# Designing a minibinder for a CRISPR-associated protein from Bacteroidales

Target sequence: MLINLSNHPYEKWDEKQKNTALNQFNSVVDIPFPEIDPMADTEEVASLATEYLLRCKVKLAASKDKSNALHISGEPCFLYQFVALAKEQQIDCVCSTTLRLVTNEGNIKTSIFQFVQFRNY

Starting binder: HFQSEEEFYALVRRLFEVFKDEYEEMDEDEREALKAYLEVERENTDNDAERVAIEIFLRYIDA

Modelled complex:
Amino acid sequence: MLINLSNHPYEKWDEKQKNTALNQFNSVVDIPFPEIDPMADTEEVASLATEYLLRCKVKLAASKDKSNALHISGEPCFLYQFVALAKEQQIDCVCSTTLRLVTNEGNIKTSIFQFVQFRNY
Amino acid sequence: HFQSEEEFYALVRRLFEVFKDEYEEMDEDEREALKAYLEVERENTDNDAERVAIEIFLRYIDA
């Protein structure tokens, strides 16, 4: 099971990213990335990271899949706290990598992003 | 940093609501798996708020 803790839901992933996730993890479950209050202090962010890691662990506890990971991207202070807690508990965290292809047609610059892999934190 | 009794119980309530929300969506087999997981996590967690929330939740579903 791959738990997608981000604001980019699985339904919006390209076919290569979807197929790679299903081949490696068998299933994908979305958890929306929490809104981080810009006025929150470090302890409040750490508490929120504790809560969200527990949400992930509860879903993993019900899974029978052999390969599990947490796919996370978002606000950097929450991301750091979350990944630090997950590593202490031997829980794998990954991100998506992309290849940026830039094309020019006249004065128009176009970027195409291609999924490459899930990389460990 | 002040840690207050209020902050501790606020965290306990949030963690309890996480367990309750997930449990309500689960089937019987998933509920048994969650219960078994929480019984182990109660013994292994270093987080006092998590331990208290687990104890309250296990008592809540054992009705």
């Amino acid at each position: 099971m791959l738990i997608n803790l981000s604001n980019h839901p699985y339904e919006k992933w390209d076919e290569k990213q979807k197929n790679t996730a299903l081949n490696q993890f068998n299933s994908v479950v979305d958890i929306p990335f929490p809104e981080i209050d810009p006025m929150a202090d470090t302890e409040e962010v750490a508490s929120l990271a504790t809560e969200y890691l527990l949400r992930c662990k509860v879903k993993l506890a019900a899974s029978k899949d052999k390969s599990n990971a947490l796919h996370i991207s978002g606000e950097p202070c929450f991301l750091y706290q979350f990944v630090a807690l997950a590593k202490e508990q031997q829980i794998d965290c990954v991100c998506s990598t992309t290849l940026r292809l830039v094309t020019n047609e006249g004065n128009i610059k176009t970027s195409i992003f291609q999924f490459v892999q899930f990389r460990n934190y | 940093h002040f840690q207050s009794e209020e902050e501790f119980y606020a965290l306990v309530r949030r963690l309890f609501e996480v367990f309750k929300d997930e449990y309500e969506e689960m089937d019987e087999d998933e509920r048994e798996a969650l219960k078994a997981y929480l019984e182990v996590e109660r013994e292994n967690t270093d987080n006092d708020a998590e331990r208290v929330a687990i104890e309250i939740f296990l008592r809540y579903i054992d009705a």

All structures and binding effects described here are computed predictions, not laboratory measurements.

## Helices 2 and 3 and a neighboring loop

Q: What does Tyr37Ser/Arg59Ala, in binder helices 2 and 3, do to the starting design, our first reference?

A: Predicted affinity is lower, and the variant cannot be placed reliably. Tyr37 hydrogen-bonds to target Lys57 and rests against it and Ala61, while binder Arg59 has no lasting contact. Losing the ring is a plausible cause, though neither edit is tested alone.

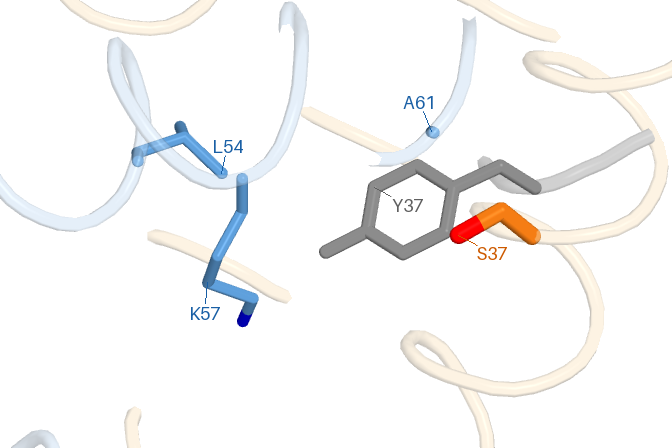
Tyr37Ser near target Leu54, Lys57 and Ala61, with the old side chain gray, the new orange and the target's residues blue. The close-ups each come from a single predicted structure, whose polar contacts are dashed; the text counts only contacts that most of the models share.

Q: How does Met26Tyr/Leu34Asn, in a loop and helix 2, fare?

A: Predicted affinity is much lower, with the binding position uncertain. In the reference, Met26 grazes target Val58 and Ala62, and Leu34 lies against Val58. Polar asparagine probably suits that hydrophobic spot poorly.

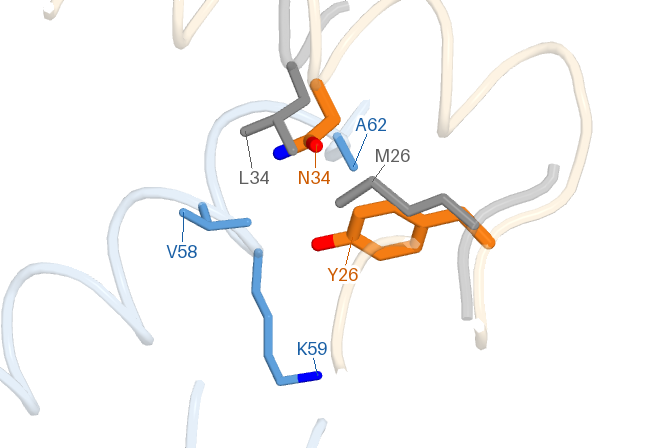
Met26Tyr/Leu34Asn near target Val58, Lys59 and Ala62.

Q: What about Glu30Pro/Glu50Ile, in helices 2 and 3?

A: Predicted affinity is higher, and this becomes the reference. Ile50 packs against target Leu54, which Glu50 only brushed, and binder Leu11 gains contact with target Glu51. Pro30 touches target Ala62 less than Glu30 did. A nonpolar partner for Leu54 may explain the gain, though proline could also steady the start of its helix.

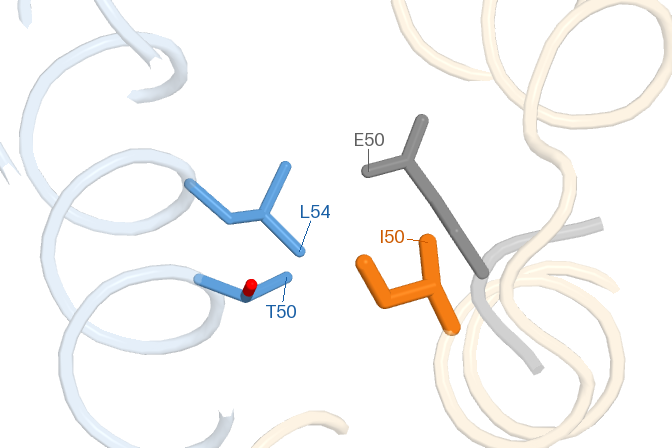
Glu50Ile beside target Thr50 and Leu54.

## Helices 1 and 2

Q: What happens with Leu11Asn/Phe19Ile, both in helix 1?

A: Predicted affinity is about the same, so the reference stays. Asn11 loses leucine's contact with target Glu51. Phe19 covers target Leu54 and Val58, whereas Ile19 only skims Val58. The contacts do not explain why these losses cost so little.

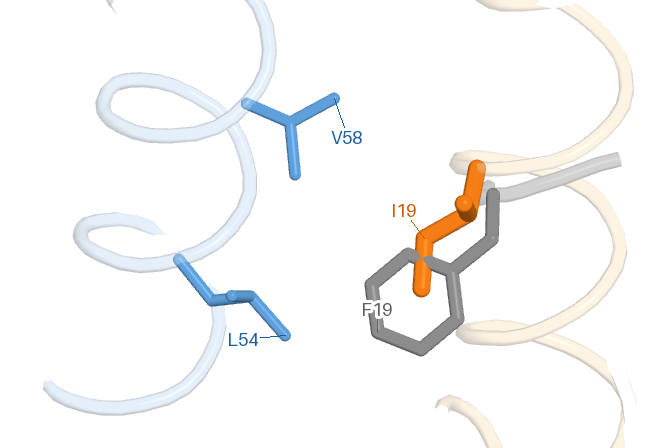
Phe19Ile beside target Leu54 and Val58.

Q: How does Glu22Met/Glu41Pro, in helices 1 and 2, compare?

A: The variant has far lower predicted affinity and no dependable placement. Glu22 lies against target Val58 and Lys59 and forms a salt bridge with the latter, while Glu41 pairs with target Lys57. Neither replacement carries a charge, and proline may also distort the middle of helix 2.

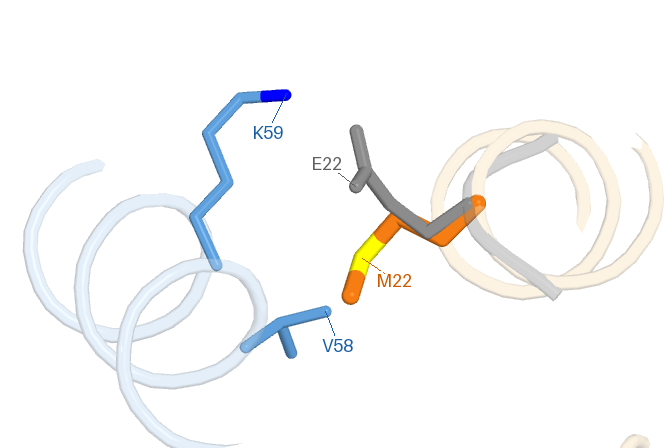
Glu22Met near target Val58 and Lys59, with the variant overlaid on the reference pose.

Q: What follows from Asp29Glu/Tyr37Ser, both in helix 2?

A: Predicted affinity is higher, and both edits carry forward. Longer Glu29 forms a salt bridge with target Lys64, which Asp29 hardly reached. Ser37 gives up tyrosine's contacts with target Lys57 and only grazes Ala61, but binder Pro30 now packs against target Ala62, and Glu41 against target Leu54. Tyr37 thus appears dispensable in this setting.

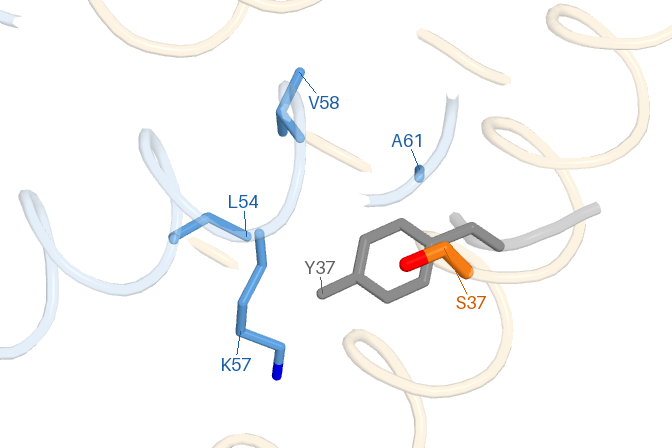
Tyr37Ser near target Leu54, Lys57, Val58 and Ala61.

Q: Where does Phe19Tyr/Glu29Leu, in helices 1 and 2, lead?

A: It leads to much lower predicted affinity and an unresolved binding position. Leucine cannot keep Glu29's salt bridge to target Lys64, and tyrosine adds a hydroxyl where Phe19 meets nonpolar target Leu54 and Val58. Either could be responsible.

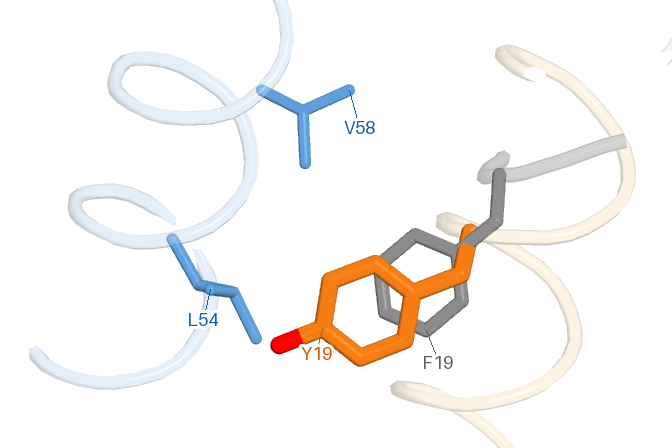
Phe19Tyr beside target Leu54 and Val58.

## Helix 2 and position 50

Q: What is the effect of Glu29Tyr/Leu34Trp in helix 2?

A: Predicted affinity is far lower, and no trustworthy complex emerges. The charge facing target Lys64 is removed again, and tryptophan may be too bulky for Leu34's place against target Val58.

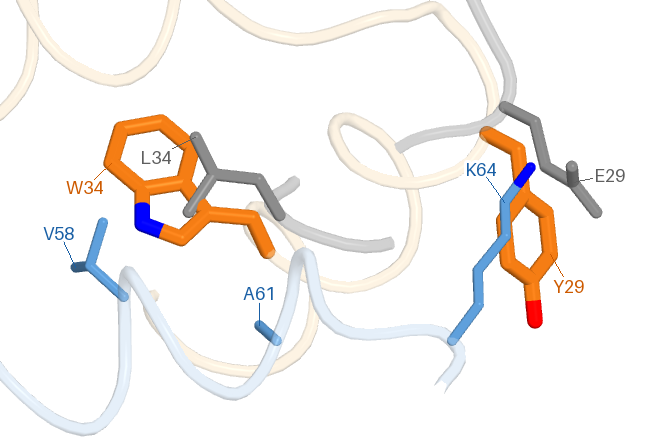
Glu29Tyr/Leu34Trp near target Val58, Ala61 and Lys64.

Q: What if Pro30Glu/Ile50Glu restores two starting residues?

A: The result is much lower predicted affinity, without a reliable pose. Charges replace the nonpolar side chains facing target Ala62 and Leu54. The starting design accommodates both glutamates but has Tyr37, so Ser37 may depend on Pro30, Ile50 or both, which would also fit the first variant.

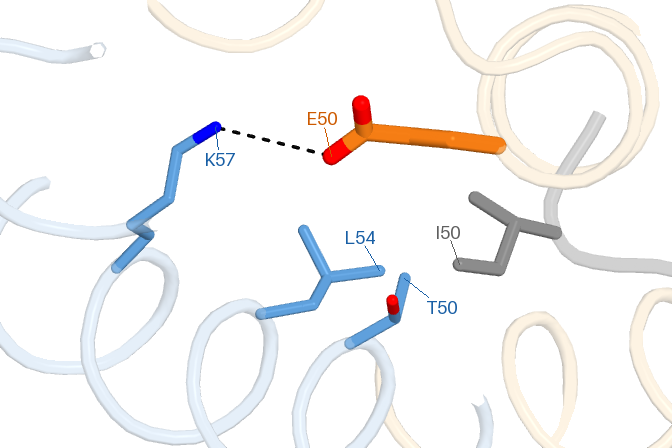
Ile50Glu near target Thr50, Leu54 and Lys57.

Q: How does Ser37Gln/Glu41Tyr, along helix 2, turn out?

A: Predicted affinity is far lower, and the placement is doubtful. Ser37 scarcely meets target Ala61, but Glu41 both packs against target Leu54 and pairs with Lys57. Tyrosine cannot supply that charge, and both larger residues might crowd the interface.

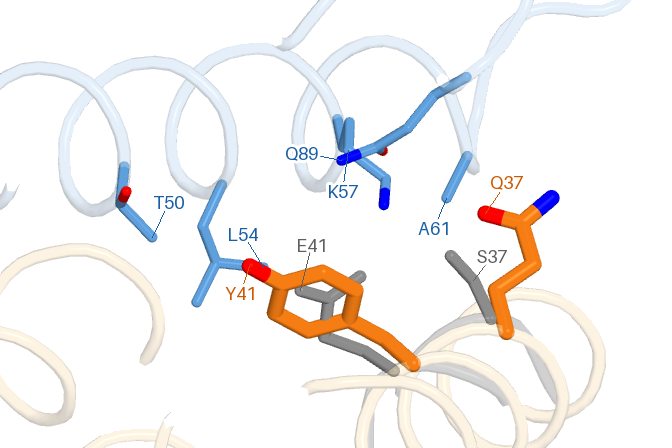
Ser37Gln/Glu41Tyr near target Leu54, Lys57 and Ala61, with the variant overlaid on the reference pose.

Q: What does Pro30Ile/Ile50Val do in helices 2 and 3?

A: Predicted affinity is much lower, with no settled pose. Valine may be too short to match Ile50's packing against target Leu54, and isoleucine lacks the backbone constraint of Pro30, which faces target Ala62. Staying nonpolar seems insufficient.

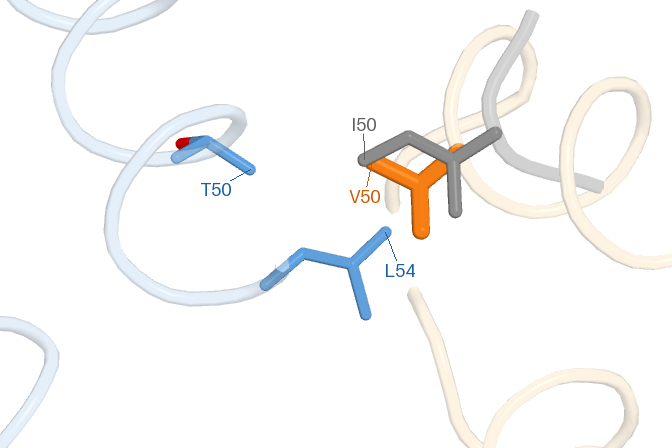
Ile50Val near target Thr50 and Leu54, with the variant overlaid on the reference pose.

## The N-terminal end and the central interface

Q: What comes of Glu7Ala/Tyr9Asn, early in helix 1?

A: Predicted affinity is essentially unchanged, and the reference stands. Neither position holds a steady target contact before or after, which probably explains the tolerance.

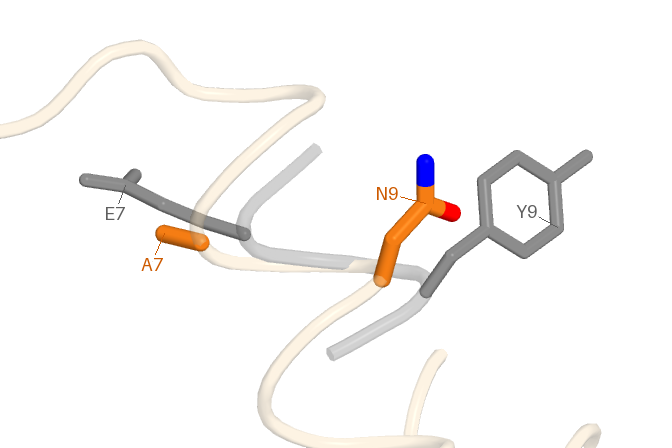
Glu7Ala/Tyr9Asn, with no target residue near enough to draw.

Q: And Pro30Tyr/Ala33Thr, near the start of helix 2?

A: This pair has far lower predicted affinity and cannot be positioned with confidence. Pro30 rests on target Ala62, and Ala33 lightly touches target Ala61. Larger residues may not fit there, and β-branched threonine is less suited to a helix than alanine.

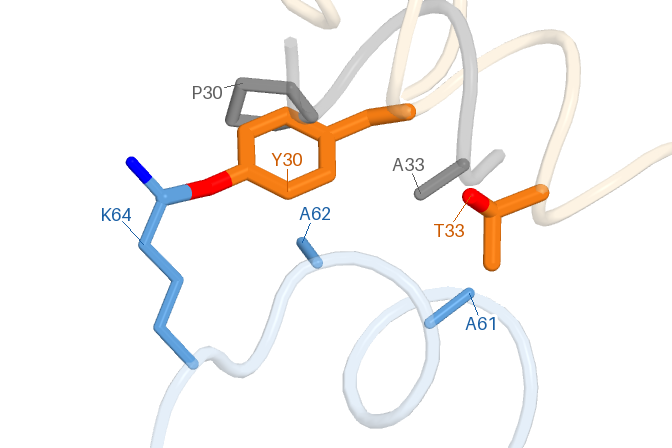
Pro30Tyr/Ala33Thr near target Ala61, Ala62 and Lys64.

Q: What does Gln3Lys/Arg42Leu, in the N-terminal loop and helix 2, change?

A: Predicted affinity is higher, making this the reference. Gln3 had no lasting contact, whereas Lys3 forms salt bridges with target Asp41 and Glu44 and packs against the latter. Binder position 42 has no steady contact either way, and Pro30 loosens from target Ala62. The new charge pairing is the likelier cause, though it is not isolated.

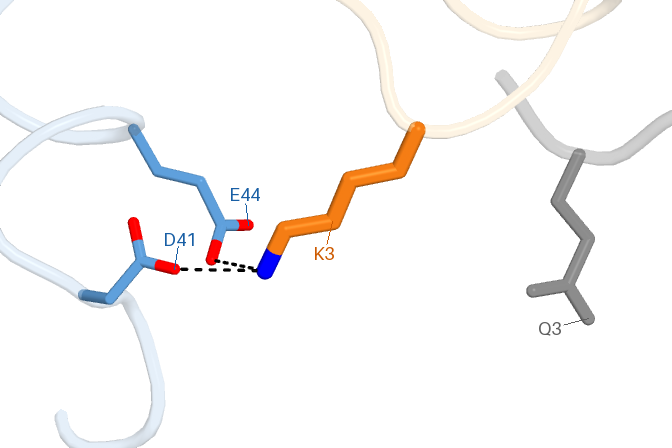
Gln3Lys near target Asp41 and Glu44, with the previous binder overlaid on the new pose.

Q: How does Met26Tyr/Glu41Asp, in the loop and helix 2, perform?

A: Predicted affinity is much lower. Tyr26 packs against target Ala62, which Met26 only grazed along with Val58. Binder Asp41 keeps the salt bridge to target Lys57 but loses glutamate's packing on Leu54. Length may matter as well as charge, although Tyr26 is also suspect, appearing in both this variant and an earlier setback.

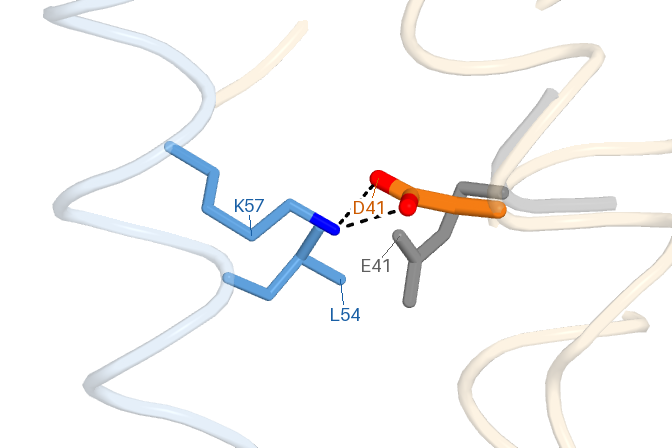
Binder edit Glu41Asp beside target Leu54 and Lys57.

Q: What results from Phe19Ile/Pro30Trp, in helices 1 and 2?

A: Predicted affinity is far lower. Ile19 keeps target Leu54 but loses Val58, and Trp30 presses on target Ala62, which Pro30 only brushed. Binder Leu15 and Ile50 gain target Glu51 and Thr50, respectively, but Lys3 loses target Glu44 and Leu11 loses Glu51. Since Ile19 was tolerated earlier, tryptophan shifting the binder is a reasonable guess.

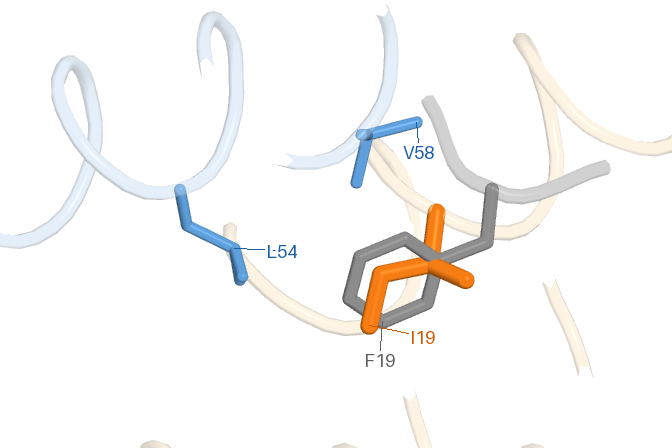
Phe19Ile near target Leu54 and Val58.

## The whole interface

The best design carries Gln3Lys/Asp29Glu/Glu30Pro/Tyr37Ser/Arg42Leu/Glu50Ile. Its predicted affinity is much higher than the starting binder's, and its interface is modelled with confidence.

Final binder: HFKSEEEFYALVRRLFEVFKDEYEEMDEEPREALKASLEVELENTDNDAIRVAIEIFLRYIDA

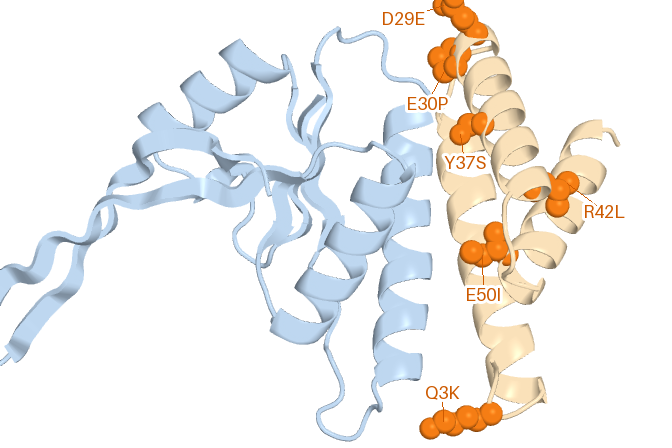
The final complex, with the target pale blue, the binder pale orange and side chains differing from the start as orange spheres.

The predictions favor nonpolar cover for target Leu54, Val58 and Ala61, supplied by binder Leu15, Phe19, Leu34 and Ile50, with some latitude for isoleucine at 19. Around this patch, they favor complementary charges: binder Lys3 for target Asp41 and Glu44, binder Arg14 for target Glu51, and binder Glu22, Glu29 and Glu41 for target Lys59, Lys64 and Lys57, respectively. At 29 and 41, they lean toward glutamate over shorter aspartate. Proline is preferred at 30, while serine suffices at 37 in this setting.

The predictions argue against removing those glutamates, placing aromatic bulk at binder positions 26, 30 or 34, making 34 polar, or putting a shorter or charged residue at 50. Because every variant pairs two edits, these preferences for individual positions remain inferences.